# Minibinder variants against an Xre/MbcA/ParS-like antitoxin

The target is the antitoxin Xre/MbcA/ParS-like toxin-binding domain-containing protein from Actinomycetes.

Target sequence: MTTLAPEDPQRRQEEQAANLLKDLFGSKIDALVRGGVKVSVITKPETVIQDIVDRLGVTKSPWADIVGPCYTSGSLQRELGVERGAVSRAVKEFRALRLPTADGRNLYPAFQVRNRQLVPGLKEVLTVLQSGIDDPWTWAQWLNTPLADENGEDQPRAIDLLANGDLETVLVEARHDAAAWAA

Starting binder: DELVELSAGPAGAPAEPTDADRAEASRLKEVYAAEGSKKVVVDLVYDYYVENGDKDSARRLLVLAYEYFLSR

A model of the two together, with the target as the first chain:
């Protein structure tokens, strides 16, 4: 007797595999605690879990290559040495770039930070790019994509030019591209 | 301080690629083979957005480009 194939035979296998991993991981943690290990010294458990997930290779996003490493809101606040709320205000004022992710986080590309400061000129550039398309992921990609790849070596990105004080060169390109996007 | 890698893309992640997205990605593969420039390819992705009027279309195509022929 064949019932209708379960709608989720693949899902059932995945759920069973996931439950096994959870059980084994939980048992390992319990054993560490029982053996006297002070797991409470892990001050950033979300980061530890995320590192484990990344090492499994099941959640890598192509956007990691496009954008590069990021700060969280808390780590950016510490890196800049600013008070609570200052990061959010910088985003609202176009002085910082925030990427809301599908897994519910707000991440801040590290390329916008130099010498523990936000790169000067971001406000000018981001307001121009916003006039073409209001999408911070597009702005991140635009700032972080090498301008030329002639020799297969690192090429200046728009963010590198901006960090070196070459605001007008970046603005010329930003105005050109934003105008094309708005058409 | 601590840095993390992105494990997810934009909130409201793009739908599966369409047949049109795949056709344009094939065209961009030829452009990349001829030009060798990631910026030229990315600029053409955003021209595709202008033609389609949809940033999600541009995002789908950008992801395909990076998955198939721009990364590494």
């Amino acid at each position: 007797m064949t019932t209708l194939a379960p709608e989720d035979p693949q899902r059932r296998q995945e759920e069973q595999a996931a439950n096994l991993l959870k059980d084994l991981f939980g048992s390992k943690i319990d054993a560490l605690v029982r053996g006297g290990v002070k797991v409470s010294v892990i001050t950033k458990p979300e980061t530890v879990i995320q590192d484990i997930v990344d090492r499994l290779g099941v959640t890598k996003s192509p956007w990691a290559d496009i954008v590069g490493p990021c700060y969280t809101s808390g780590s950016l606040q510490r890196e800049l040495g600013v008070e609570r709320g200052a990061v959010s205000r910088a985003v609202k004022e176009f002085r910082a770039l925030r990427l809301p992710t599908a897994d519910g986080r707000n991440l801040y590309p590290a390329f916008q930070v130099r010498n523990r400061q936000l790169v000067p000129g971001l406000k000018e550039v981001l307001t121009v790019l916003q006039s073409g398309i209001d999408d911070p992921w597009t702005w991140a990609q635009w700032l972080n994509t090498p301008l030329a790849d002639e020799n297969g070596e690192d090429q200046p990105r728009a963010i590198d030019l901006l960090a070196n004080g070459d605001l007008e060169t970046v603005l010329v390109e930003a105005r050109h591209d934003a105008a094309a996007w708005a058409a | 301080d601590e840095l993390v890698e992105l494990s997810a893309g934009p909130a409201g992640a793009p739908a599966e690629p369409t047949d049109a997205d795949r056709a344009e990605a094939s065209r961009l593969k030829e452009v990349y083979a001829a030009e060798g420039s990631k910026k030229v390819v990315v600029d053409l992705v955003y021209d595709y957005y202008v033609e389609n009027g949809d940033k999600d279309s541009a995002r789908r195509l950008l992801v395909l480009a990076y998955e198939y022929f721009l990364s590494r």

All structures and binding effects here are computed, and confirming them would take experiments.

Trial 1. Val4→Gln/Lys55→Asn/Tyr66→Val is tested against the starting binder, the initial reference. Val4 pairs its backbone with target Cys70 and touches Leu107, Lys55 grazes the target around Asp134, and Tyr66 rests on target Ile66. The variant is a far poorer predicted binder, with no reliable placement. Lost hydrophobic packing is plausible, but no single mutation can be blamed.

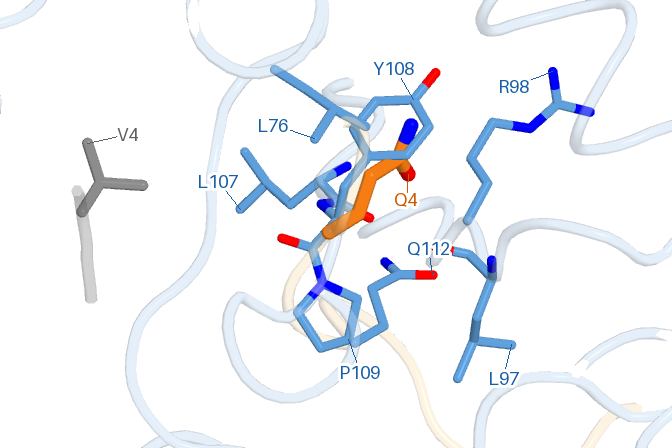
Val4→Gln overlaid on the reference pose near target Leu107, with the old side chain gray, the new one orange and target residues blue. These views use one predicted model apiece and draw its polar contacts as dashes; the text goes by what most predictions agree on, which may be fewer bonds.

Trial 2. Leu6→Ile alters a residue in the binder's N-terminal loop, nestled among target Trp63, Ala64, Val67, Cys70, Leu107 and Trp137. The predicted effect is positive, and this becomes the reference. Ile6 keeps those partners except Leu107, while binder Ser7 loses its hydrogen bond to target Asp103. The contacts do not explain the gain, though β-branching may suit an extended backbone.

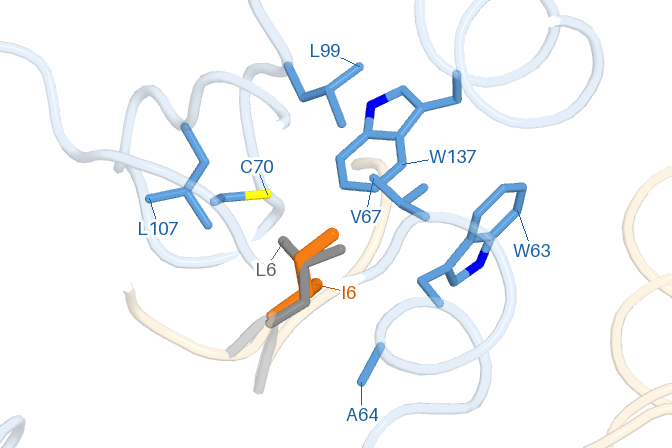
Leu6→Ile among target Trp63, Val67, Cys70, Leu107 and Trp137.

Trial 3. Ser71→Arg replaces a serine near the binder's C-terminus that hydrogen-bonds to target Asp65. The prediction is essentially level, so the reference stays. Arg71 forms a salt bridge with Asp65, and binder Asp1 gains one with target Arg78. Such pairs near chain ends may barely repay the cost of shedding water and losing mobility.

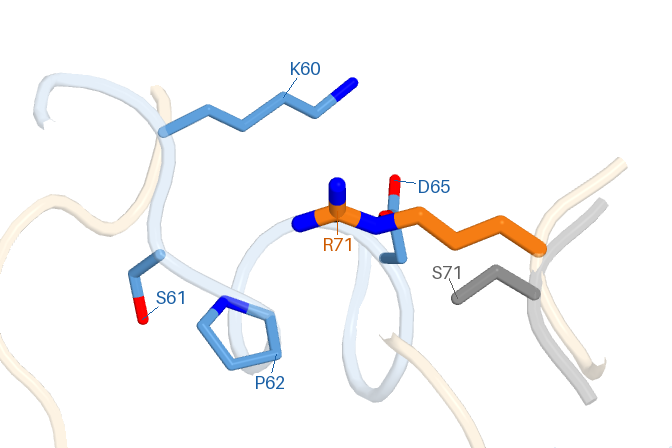
Ser71→Arg beside target Pro62 and Asp65.

Trial 4. Ile6→Lys changes the loop residue that sits against target Trp63, Ala64, Val67, Cys70 and Trp137. It comes out far behind in the prediction, and Ile6 stays. No dependable complex emerges, probably because this hydrophobic patch offers nothing to offset burying a charge.

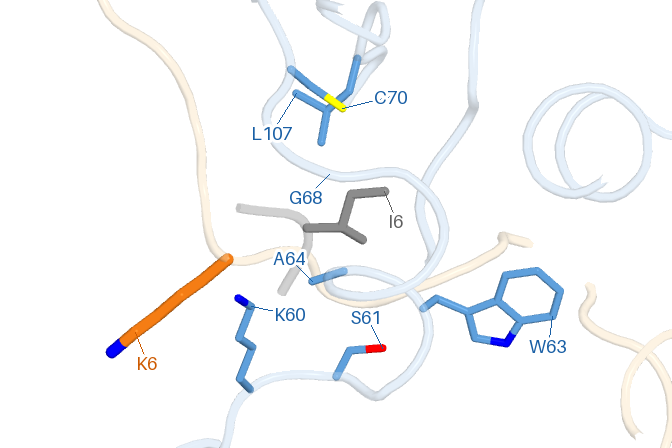
Ile6→Lys with target Trp63, Ala64, Cys70 and Leu107.

Trial 5. Val63→Ala shortens a side chain in binder helix 3 that touches target Pro62 and Trp63. The result is a better predicted binder and the new reference. Ala63 retains only the Pro62 contact. A smaller residue may let the helix settle more comfortably against the target.

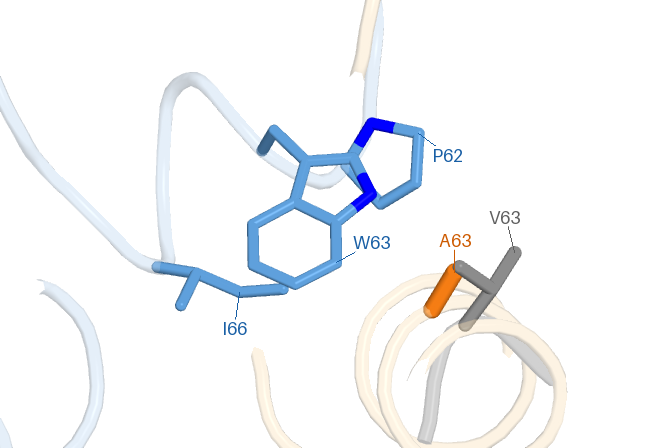
Val63→Ala facing target Pro62, Trp63 and Ile66.

Trial 6. Leu62→Lys changes the neighboring helix 3 residue, which lies against target Trp63, Ile66 and Gln141. The predicted effect is strongly negative, and leucine is kept. Lys62 only brushes target Gln141 and Trp181. Some contacts form elsewhere, but binder Tyr46, Tyr49 and Arg59 lose their packing against target Thr138, Ile133 and Trp63, respectively. The charge probably unsettles a largely nonpolar junction.

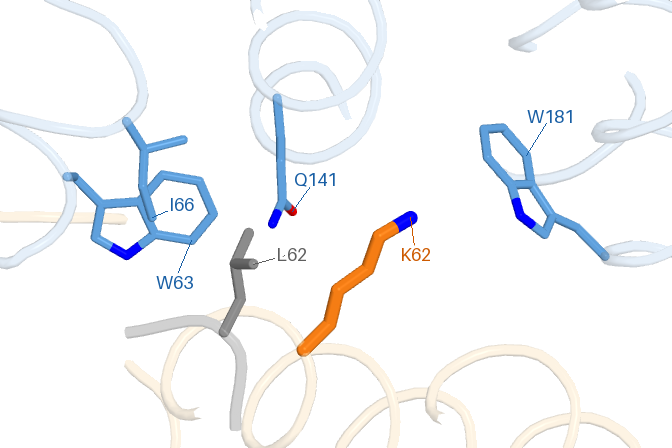
Leu62→Lys with target Trp63, Ile66, Gln141 and Trp181.

Trial 7. Ile6→Leu/Tyr46→Glu/Ala63→Val combines two reversions with a mutation in binder helix 2. Ile6 occupies the hydrophobic patch and Ala63 meets target Pro62, while Tyr46 touches target Ile133 and Trp181 and hydrogen-bonds to Thr138 and Gln141. This combination falls far behind in the prediction and is dropped. Leu6 and Val63 regain their earlier contacts. Glu46 hydrogen-bonds to Trp181 but loses tyrosine's other partners and sits near target Asp177. Charge repulsion and the missing ring probably add to the cost of undoing two favorable mutations.

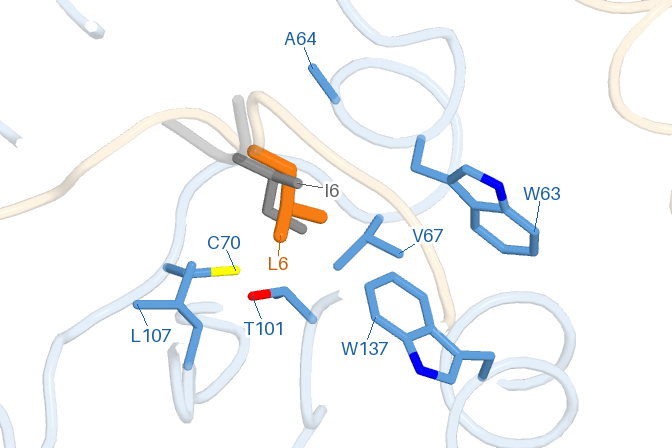
Ile6→Leu among target Trp63, Cys70, Leu107 and Trp137.

Trial 8. Lys38→His alters a helix 2 residue in glancing contact with target Thr145 and Pro146. The variant is a poorer predicted binder, so Lys38 remains. His38 rests against Pro146, an added contact that does not explain the decline. Lysine's charge or greater helix propensity may matter.

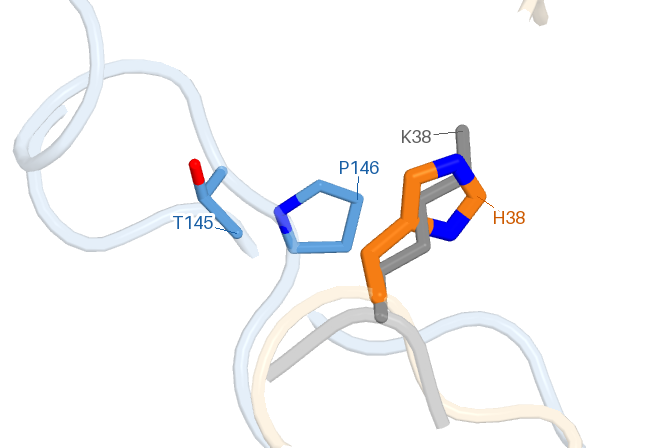
Lys38→His beside target Thr145 and Pro146.

Trial 9. Ser26→Asp/Asn52→Gln/Tyr68→Asn changes one residue in each binder helix, none in lasting contact with the target. The trio comes out ahead in the prediction and joins the reference. The new residues also stay off the interface, so contacts give no explanation. An indirect effect on folding or surface charge is possible, and the individual contributions are unknown.

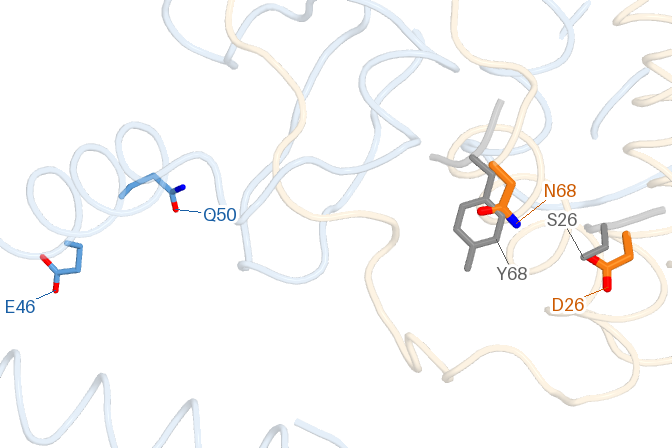
Ser26→Asp/Tyr68→Asn with target Glu46 and Gln50.

Trial 10. Asp1→Asn/Glu2→Trp/Leu62→Lys alters the binder's N-terminus and helix 3. Asp1 and Glu2 make backbone hydrogen bonds with target Glu79 and Ser75, respectively, and Leu62 contacts target Trp63, Ile66 and Gln141. The predicted effect is large and negative, leaving the reference unchanged. Asn1 bonds to Glu79 without the former charge repulsion and Trp2 keeps the Ser75 bond, but Lys62 disengages. Given trial 6, lysine could account for much of the loss.

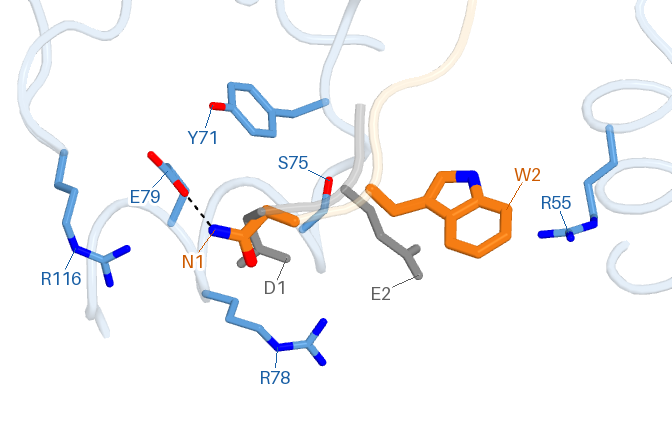
Asp1→Asn/Glu2→Trp near target Ser75, Arg78 and Glu79.

Trial 11. Val4→Trp/Ser37→Arg/Ser71→Asn changes three binder loop residues. Val4 lies against target Cys70, Thr72 and Leu107, Ser37 skims target Asp149, and Ser71 bonds to target Asp65. This is a much poorer predicted binder and is set aside. Its position on the target is uncertain. Tryptophan may be too bulky for the valine site, though that mutation is not isolated.

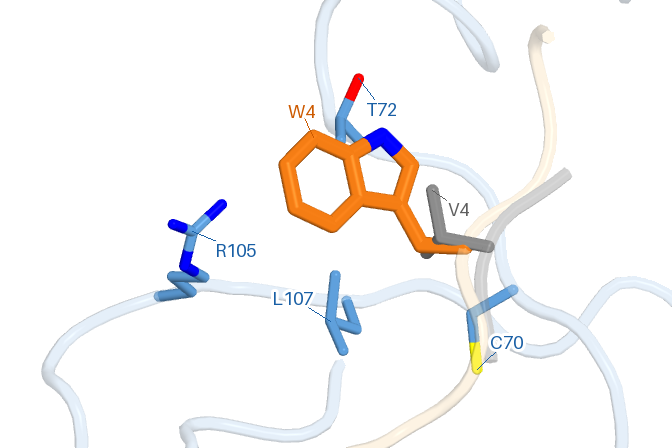
Val4→Trp with target Cys70, Thr72, Arg105 and Leu107.

Trial 12. Glu2→Asp/Gly9→Asp/Glu67→Pro affects the N-terminal loop and helix 3. Glu2 and Gly9 make backbone hydrogen bonds with target Ser75 and Ala102, respectively, and Glu67 leans on target Pro62. In the prediction it lands far behind, and the reference holds. Both bonds survive and Asp2 gains a salt bridge with target Arg78, but Pro67 leaves the interface and binder Ser71 loses its bond to target Asp65. Proline, lacking an amide hydrogen, may distort the helix, and replacing glycine could also strain the loop.

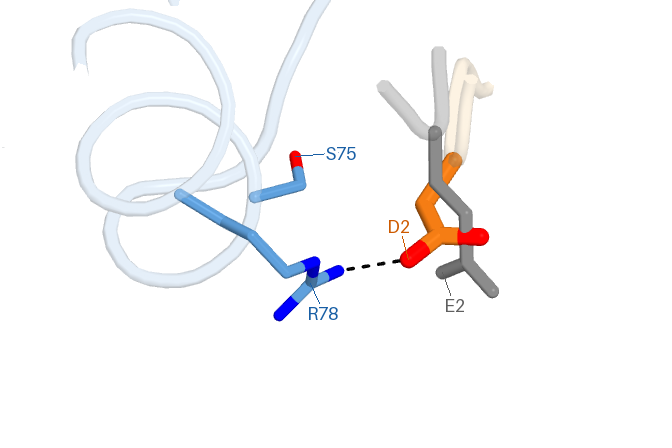
Glu2→Asp beside target Ser75 and Arg78.

Trial 13. Tyr49→Glu replaces a helix 2 ring that covers target Ile133. The predicted effect is negative, so tyrosine stays. Glu49 hardly reaches Ile133, and binder Tyr46 and Val50 lose packing against target Gln141 and Trp181, respectively. The ring likely helps seat this helix on a nonpolar surface ill suited to a carboxylate.

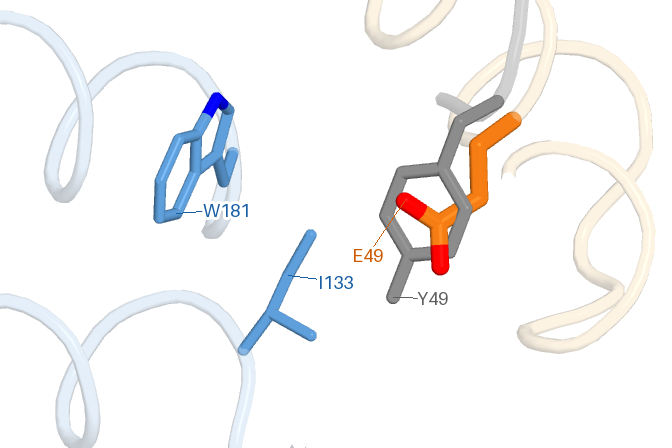
Tyr49→Glu near target Ile133 and Trp181.

Trial 14. Ile6→Leu/Glu16→Leu/Lys39→Ile spans the long loop and helix 2. Ile6 fills the patch around target Trp63, Glu16 has no regular target partner, and Lys39 touches target Leu147. The variant comes out far behind in the prediction and is not kept. No convincing bound arrangement is found. Leu6 is compatible with the complex in earlier models, so exchanging two charged residues for hydrophobic ones may be the larger problem.

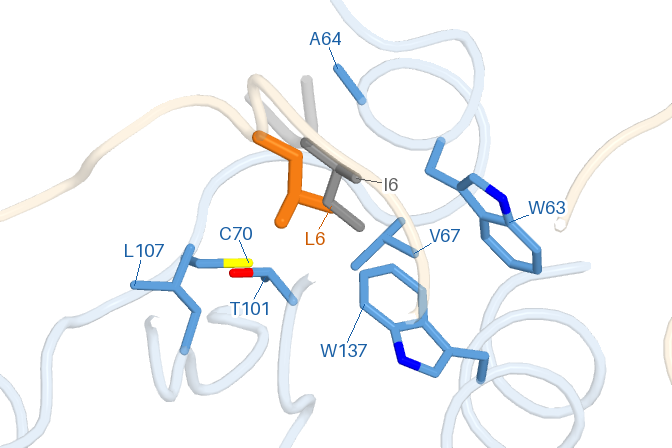
Ile6→Leu with target Trp63, Val67, Leu107 and Trp137.

Trial 15. Glu16→Arg reverses the charge of a binder loop residue with no persistent target contact. It yields a far poorer predicted binder, and Glu16 is retained. Arg16 finds no target partner either, while binder Tyr46 loses target Ile133 and binder Ser71 loses its bond to target Asp65. Local contacts cannot explain this, but altered loop shape or long-range electrostatics might.

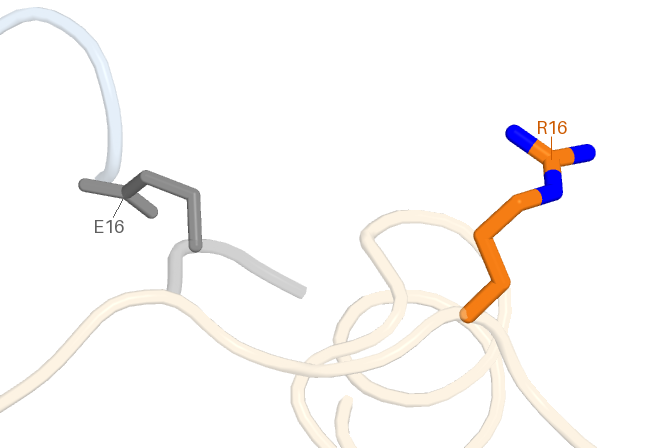
Glu16→Arg with the reference binder overlaid on the variant's pose and no target residue near enough to draw.

The best design is the reference from trial 9, carrying Leu6→Ile/Ser26→Asp/Asn52→Gln/Val63→Ala/Tyr68→Asn. It is a far better predicted binder than the start, with a confidently modelled interface.

Final binder: DELVEISAGPAGAPAEPTDADRAEADRLKEVYAAEGSKKVVVDLVYDYYVEQGDKDSARRLLALAYENFLSR

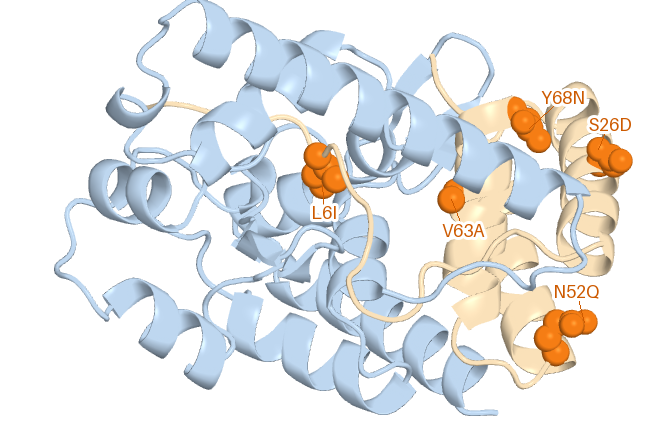
The final complex, with the target pale blue, the binder pale orange and side chains that differ from the start as orange spheres.

The predictions favor a binder whose N-terminal loop pairs its backbone with target Cys70, Pro100 and Ala102 and supplies compact hydrophobic side chains. At binder position 6, isoleucine is preferred to leucine and strongly preferred to lysine. Valine is the safer choice at position 4, though its replacements appear only in combinations.

On the binder's helices, the models favor Leu62 against target Trp63 and Ile66, a small Ala63 against target Pro62, and aromatic Tyr49 against target Ile133. Binder Tyr46 probably matters too, for both its ring and its hydrogen bonding. Outside the main interface, they favor keeping binder Glu16 and Lys38, along with Asp26, Gln52 and Asn68 as a set. They argue against charges at binder positions 6, 49 and 62 and, less directly, against an acid near target Asp177 or a proline in helix 3. An added salt bridge at the binder's C-terminus brings no clear predicted benefit.